# A nanobody against a YCII-related protein from Bacillota

The starting design is a nanobody (VHH) with no reliably modelled placement on its target, a YCII-related domain-containing protein from Bacillota.

Target sequence: MSENNSTPSGKMHFMLWSTPARATFRQDMTEEERNIMTQHVAYWTDKQTQGIALVFGPVLKNPAAPNGLGIVEAENEAQVSKWIAEDPAVIGGVMTTEFYPMLATLPKSYPRS

Starting design: QVQLVETGGGLVQAGGSLRLSCATSGFISRTNSLGWYRQAPGKERELVASILLGTIKYYADSVKGRFTISRDNAKNTISLEMNSLKPDDTAVYYCNIANYILPGDNNWGQGTQVTVSS

Structure prediction before any mutation:
Amino acid sequence: MSENNSTPSGKMHFMLWSTPARATFRQDMTEEERNIMTQHVAYWTDKQTQGIALVFGPVLKNPAAPNGLGIVEAENEAQVSKWIAEDPAVIGGVMTTEFYPMLATLPKSYPRS
Amino acid sequence: QVQLVETGGGLVQAGGSLRLSCATSGFISRTNSLGWYRQAPGKERELVASILLGTIKYYADSVKGRFTISRDNAKNTISLEMNSLKPDDTAVYYCNIANYILPGDNNWGQGTQVTVSS
């Protein structure tokens, strides 16, 4: 093993912040928008199984229109931009997503619930 | 999948109290939100109170300190205790169960009328 347990070299972390298109989205989502959001969940779940998305889920500060949070491990900003552009929720215009670099300290393994 | 039935609405004088109940069926997980919404004539449906992550309670500013949401897991009920009622609280109240991970799941009750007379 050439690296220690906290291995930031070659990998960067980014916080993704998604905002729904309207304040009433959770209450009045159309059938088409629900289908898009189902694809959106599947998209990031797949990124989780690949080890790319370390955390994703809604932040429930505003339960009527929660923002989405993602923490991703990436080689560079261009990767993150591509993943955001390919997100079905972004393509479908039901969410807008911005991202910010962050410094992350990660445990060796995650607890299971 | 989940069936919701509201009870407890009615006519009450300003300053009075009501307790709404929502009988639920089916499995409810920690990723569900359990909530009460209301809709007055000519207005959009608005969130009044919810239970998040099984335990965290949220209240709209207009009802804080007056309304209390609770859950009884043994009875599969979600309750809204409404005190110090005002005419502005007049609305149809709806029980709601939604899933924050699977946004396609969104279940509403039939609603119960609450009327607060001055």

All structures here, and every gain, loss or tie in binding, are computational estimates rather than measurements. Numbering runs sequentially along each chain, with no antibody scheme. Mutations are always in the binder, and each variant is built on and compared with the baseline, the best design so far.

## CDR2 and CDR3

L52V/P103M shortens a CDR2 leucine and replaces a CDR3 proline with flexible methionine. Neither original residue has contacts that can be assigned. Carrying this pair, the binder is predicted to bind about like the baseline. Its placement remains uncertain, and the starting design is kept.

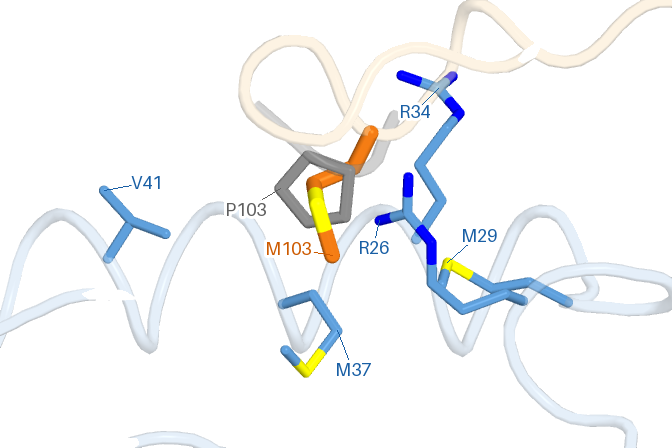
P103M near target R26, M29, R34, M37 and V41, with the old side chain gray, the new one orange and target residues blue. The close-ups each come from a single predicted structure, whose polar contacts are dashed; the text counts only contacts that most of the models share.

L52Y/Y100R puts an aromatic ring in CDR2 and trades one in CDR3 for a positive charge, again at positions with no known partners. If these mutations are introduced, predicted binding is impaired. No dependable pose emerges to explain why.

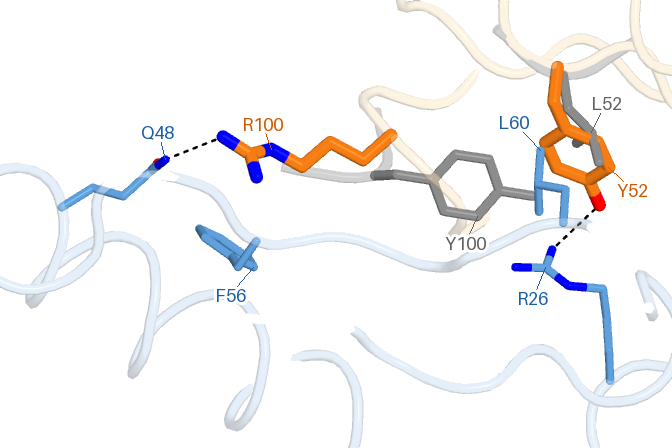
Y100R and L52Y with target R26, Q48, F56 and L60, the old binder overlaid on the new pose.

S50V/P103N makes a small CDR2 serine hydrophobic and the CDR3 proline polar. Neither has an established contact. In a word, the prediction is worse. This variant cannot be placed reliably either, so the cause is unclear.

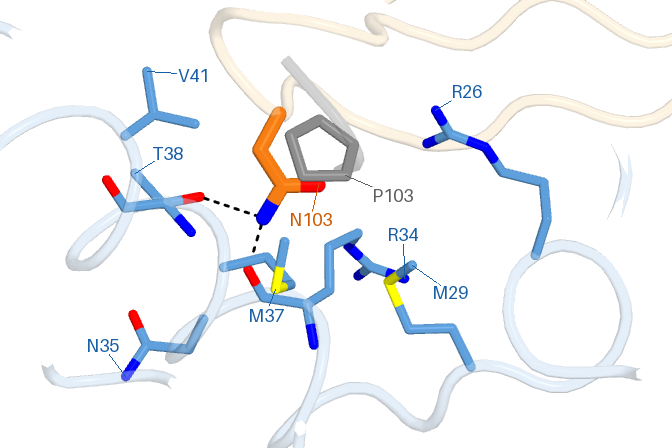
P103N near target R26, M29, R34, N35, M37, T38 and V41.

G104W/N106E adds bulk and a negative charge to CDR3, at residues whose partners are still undefined. Applied to this binder, it yields a looser predicted complex, with no settled pose. Losing glycine may restrict the shapes the loop can take.

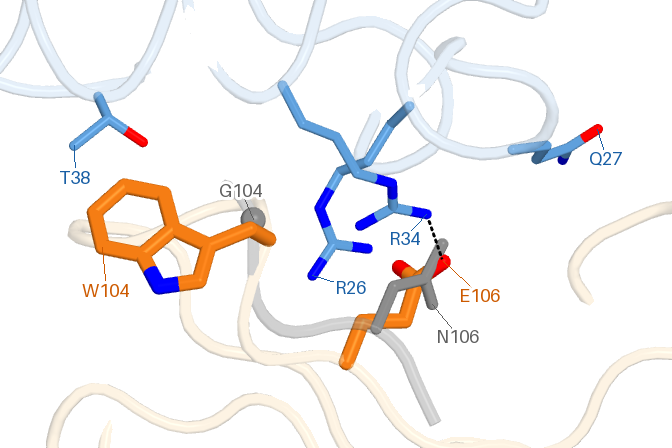
G104W and N106E with target R26, Q27, R34 and T38.

Y100R/L102F pairs the CDR3 arginine with a nearby phenylalanine, replacing residues with no assigned contacts. Its computed effect is to reduce binding, and the orientation stays unresolved. Both variants containing Y100R fare worse, though neither tests it alone.

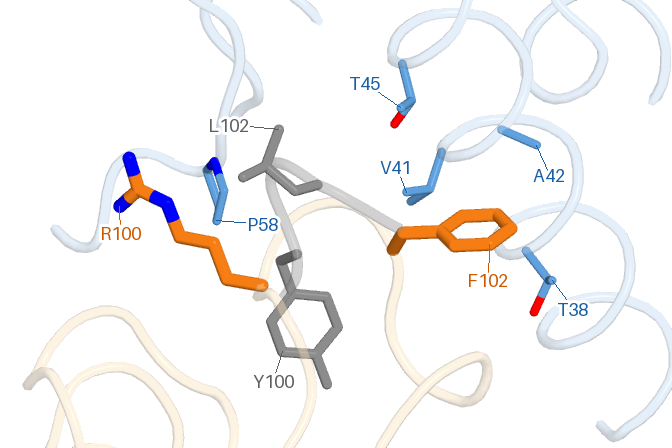
Y100R and L102F with target T38, V41, A42, T45 and P58, the old binder overlaid on the new pose.

S50L/L53F enlarges two CDR2 side chains whose contacts are likewise unknown. Carrying it, the binder is expected to bind worse than the baseline. Extra hydrophobic bulk brings no clear placement, and the starting design remains the baseline.

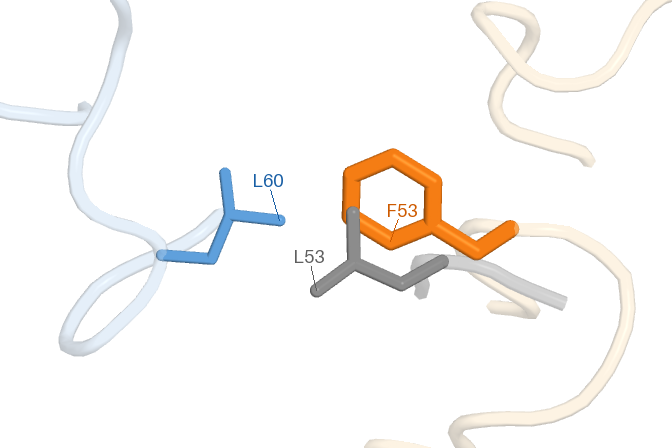
L53F beside target L60.

A98D/D105S moves a negative charge earlier in CDR3. Neither old residue has a known partner. With it introduced, the computed verdict is improvement, and both mutations enter the baseline. A credible pose now appears, in which binder D98 forms a salt bridge with target R26 and binder S105 has no persistent contact. The charge pair plausibly orients the loop, although removing the other aspartate may also help.

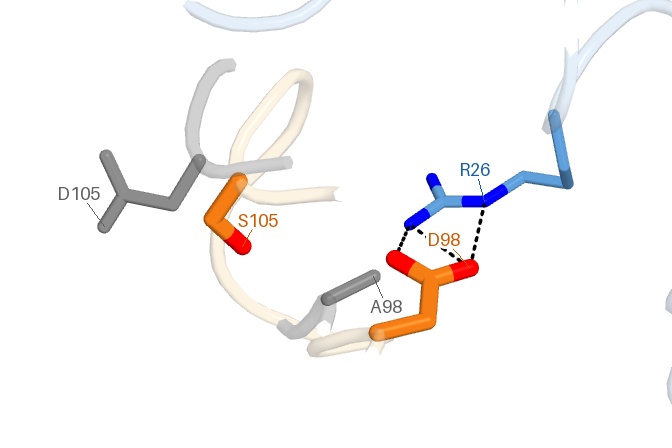
A98D and D105S with target R26.

## Around target R26, L60 and P63

L52R/N106L replaces a leucine that rests against target loop residues L60 and P63, and an asparagine that hydrogen-bonds to the backbone of target R26. The prediction, in a word, is worse, and the pose becomes uncertain again. Arginine probably suits the nonpolar patch poorly, and leucine's side chain cannot form hydrogen bonds.

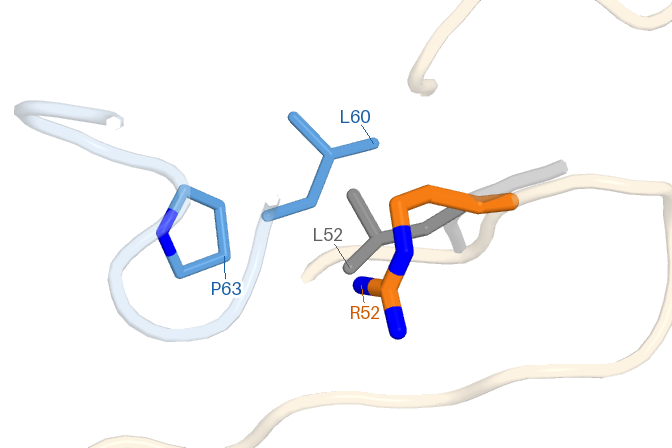
L52R with target L60 and P63, the variant overlaid on the earlier pose.

L52V/I101Q shortens that same leucine and replaces a CDR3 isoleucine that only grazes target V41 and P58. Applied to the baseline, it yields a tighter predicted binder and is carried forward. Binder V52 still covers target L60 and P63, while binder Q101 has no lasting contact.

Elsewhere, binder Y37 meets target A64, binder D98 and Y100 gain packing against target R26, and binder P103 leaves target V41. The loops may simply settle better, but neither mutation can be credited alone.

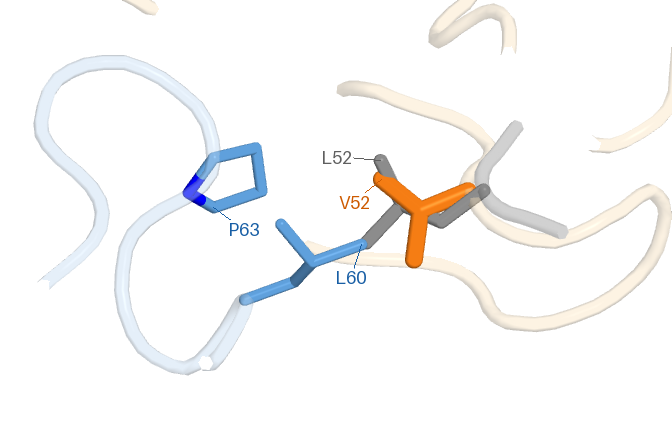
L52V against target L60 and P63.

Y100G/L102I removes a tyrosine that lies against target R26, L60, P63 and P66 and hydrogen-bonds to the P63 backbone. It also alters a leucine whose own backbone bonds to target R26. What this does is sharply reduce predicted binding, leaving no trustworthy pose. Glycine offers no side chain and loosens the loop, while isoleucine's branch near the backbone may disturb it further.

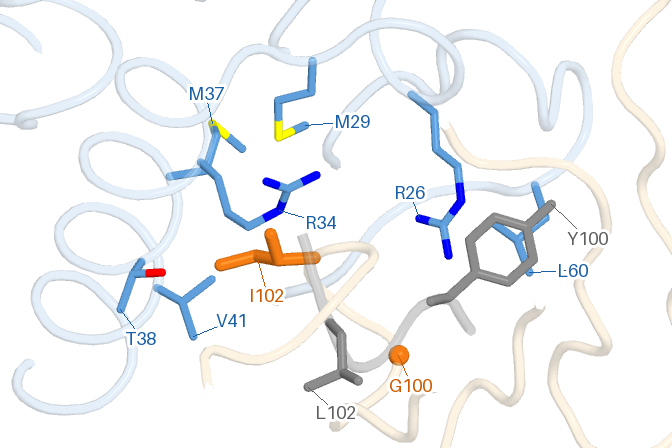
Y100G and L102I with target R26, M29, R34, M37, T38, V41 and L60.

Y58K/D98G replaces the CDR2 tyrosine resting on target P63 and the aspartate paired with target R26. Carrying these mutations, the binder is predicted to bind far worse, and its placement is lost. Giving up both a ring-against-proline contact and a salt bridge is the likely cause.

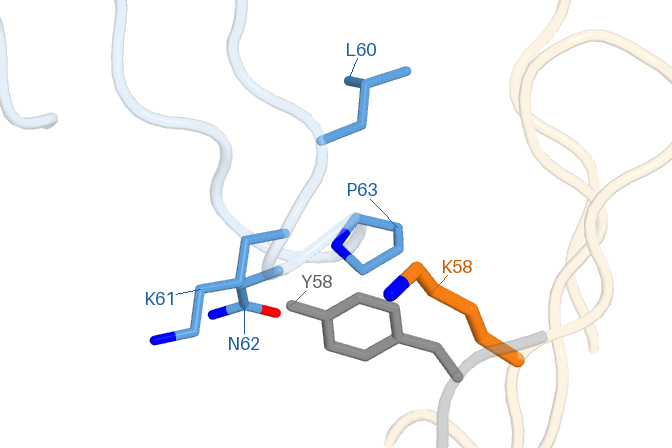
Y58K near target L60, K61, N62 and P63.

L53G/Y58K changes that tyrosine together with the CDR2 leucine touching target L60. If it is introduced, the computed verdict is severe impairment, again without a reliable pose. Binder D98 is retained this time, which suggests that the nonpolar CDR2 contacts matter in their own right.

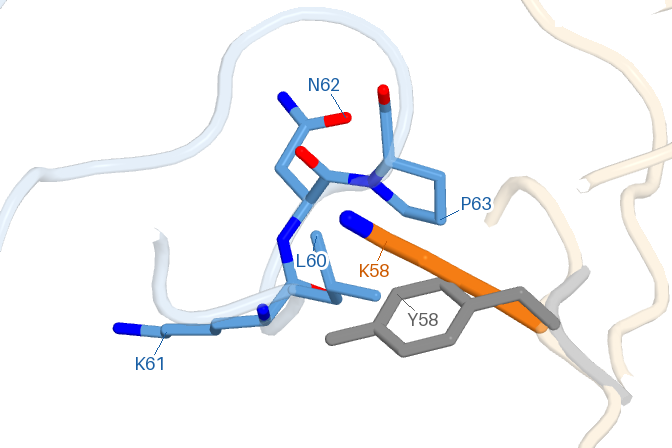
Y58K with target L60, K61, N62 and P63, the variant overlaid on the earlier pose.

Y100P/P103M moves the proline within CDR3. Binder Y100 spans target R26, L60, P63 and P66, and binder P103 touches target M37. Summed up in a word, the prediction is better, and this becomes the baseline. The pose shifts, with binder P100 against target L60 and binder M103 reaching among target P20, M37, P66, N67, G68 and M95.

Binder Y37 switches its hydrogen bond from target Q27 to R26 and leaves target A64. Binder N96 replaces N99 as a hydrogen-bond partner of target R26, and binder S50 meets target P63. Methionine plausibly fills a pocket while proline braces the loop. Context seems to matter, since L52V/P103M gives no predicted gain on the starting design.

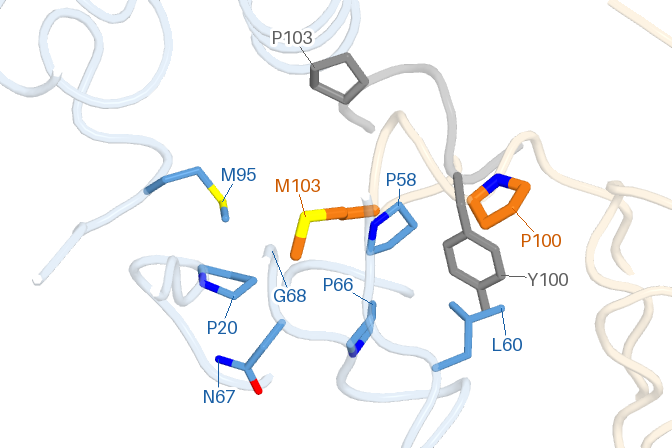
P103M and Y100P with target P20, P58, L60, P66, N67, G68 and M95, the old binder overlaid on the new pose.

## The CDR3 tip and its flanks

G104A/N106I changes a glycine that brushes target F25, R26 and M29, and an asparagine that contacts target M29 and hydrogen-bonds to target E31. Applied here, it yields a much looser predicted binder. Binder A104 touches target M29, but binder I106 has no stable partner.

Binder L102 slides from target R34 to T38, and the binder's S105 backbone bonds to target R34. Binder M103 loses target P20 and G68. The missing polar contact and a displaced loop tip probably outweigh the gains.

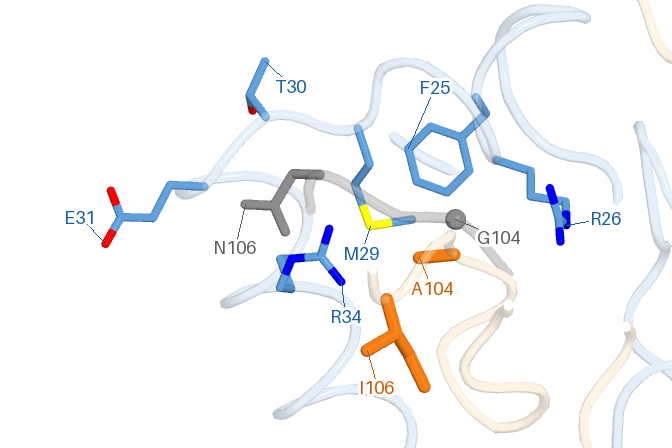
G104A and N106I with target F25, R26, M29, T30, E31 and R34.

L102K/S105G replaces a leucine lying against target helix residues R34 and M37, and a serine bonded backbone to backbone with target R26. The effect is a steep drop in predicted binding, with no dependable pose. Lysine would bring positive charge beside target R34. Glycine could keep the backbone bond but may make the loop too mobile.

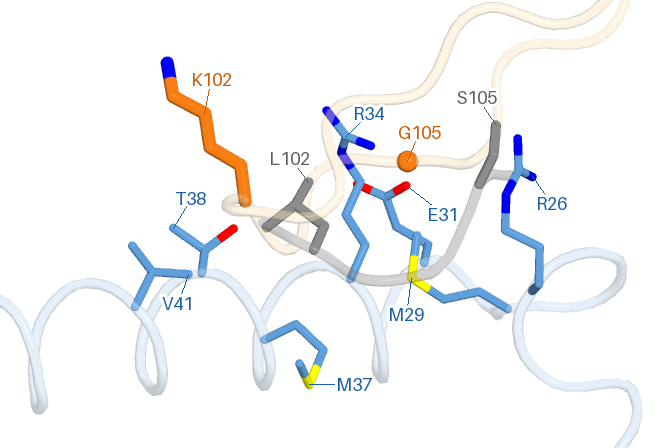
L102K and S105G with target R26, M29, E31, R34, M37, T38 and V41, the variant overlaid on the earlier pose.

Y58W/P100Q enlarges the ring on target P63 and replaces the proline on target L60. Carrying it, the binder is expected to bind far worse. Binder W58 touches target P63 and A64, and binder Q100 still meets target L60. However, binder S50 leaves target P63, and binder N96 and W108 lose their hydrogen bonds to target R26 and the Q27 backbone. A larger ring or a slacker loop may unseat these neighbours.

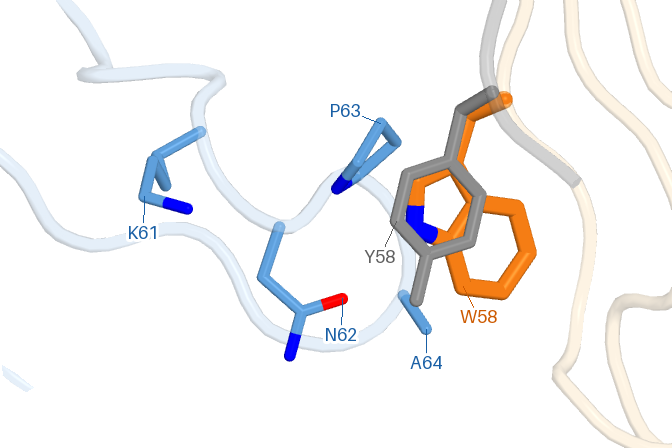
Y58W with target K61, N62, P63 and A64.

M103F/N106S changes the methionine in the pocket around target M37 and M95, and the asparagine contacting target M29 and E31. Once it is introduced, predicted binding is badly impaired. Binder F103 keeps the pocket contacts and adds target F25 and P58, while binder S106 only skims its neighbours.

Binder S50, V52 and N96 lose contact with target P63, L60 and R26, respectively. The rigid ring may push the binder out of position, and serine is probably too short to bond with target E31.

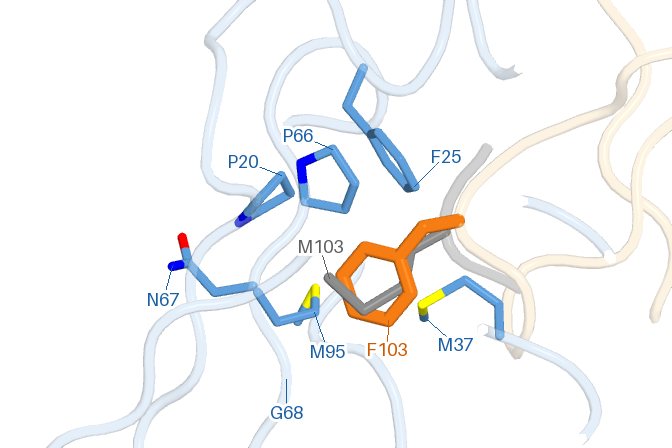
M103F among target P20, F25, M37, P66, N67, G68 and M95.

Q101W/L102M replaces a glutamine lightly touching target M37, V41 and F56 to P58, and the leucine on target R34 and M37. In short, the prediction is far worse. Binder W101 lies against target strand residues F56, G57 and P58, while binder M102 gives up the helix packing for a backbone bond to target R26.

Binder N99 also bonds to target R26 through its backbone, but binder Y37 and N96 lose their bonds to that arginine. Binder M103 gains target R34 and loses P20. Accommodating tryptophan may pull the loop from a better arrangement.

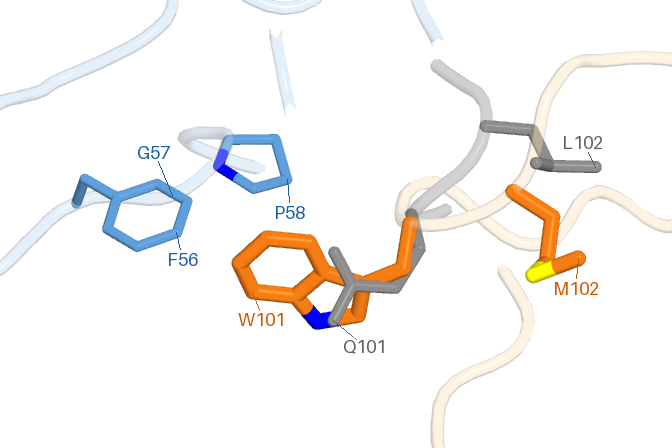
L102M and Q101W with target F56, G57 and P58, the old binder overlaid on the new pose.

## CDR1

R30D/L34M reverses a charge and swaps a hydrophobic side chain in CDR1, where neither residue has a persistent target contact. Applied to the baseline, it yields a tighter predicted binder and is kept. The new residues make no lasting contact either.

Binder D98 moves its salt bridge from target R26 to R34, and target R34 also gains packing from binder Q1 and a hydrogen bond from binder N106. The effect appears indirect, perhaps through loop support or a more favorable charge near the target's arginines.

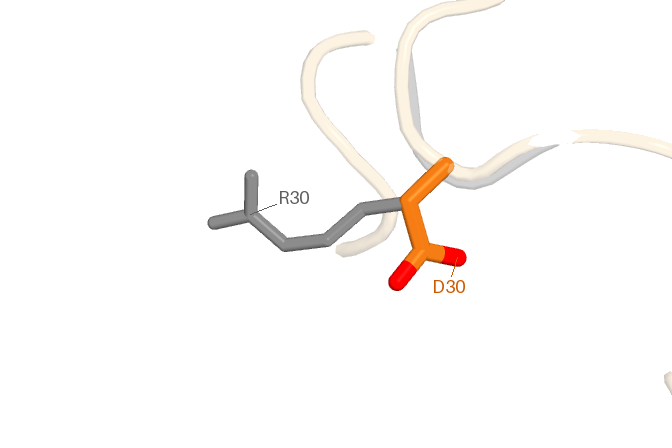
R30D, with no target residue close enough to be drawn.

## The whole interface

The best design carries R30D/L34M/L52V/A98D/Y100P/I101Q/P103M/D105S. It is predicted to bind far better than the starting design, with a confidently modelled interface.

Final design: QVQLVETGGGLVQAGGSLRLSCATSGFISDTNSMGWYRQAPGKERELVASIVLGTIKYYADSVKGRFTISRDNAKNTISLEMNSLKPDDTAVYYCNIDNPQLMGSNNWGQGTQVTVSS

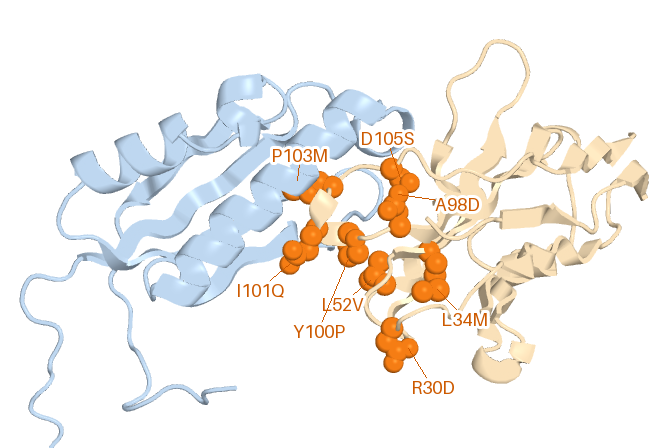
The final complex, with the target pale blue, the binder pale orange and side chains that differ from the start as orange spheres.

These preferences come from paired mutations, so single positions remain inferences. Around target R26, E31 and R34, the predictions favor acidic and polar partners. Binder D98 pairs with target R34, and binder N106 bonds to target E31 and R34. Binder N96 and the S105 backbone hold target R26, while framework Y37 and W108 flank target Q27.

On target L60 and P63, they favor compact, mostly nonpolar packing from binder S50, V52, L53, Y58 and P100, with framework L47 on target A64. At the CDR3 tip, they favor flexible M103 in the pocket around target P20, M37 and M95, L102 against target R34 and M37, modest-sized Q101 beside target V41, and glycine at binder position 104.

The predictions argue against positive charge at binder positions 52, 58, 100 and 102, larger rings at 58, 101 and 103, and stripping the side chains from 53, 98 or 100. Every variant that replaces binder N106 also fares worse. Extra contact at one residue is a poor guide when it costs the hydrogen bonds and packing around it.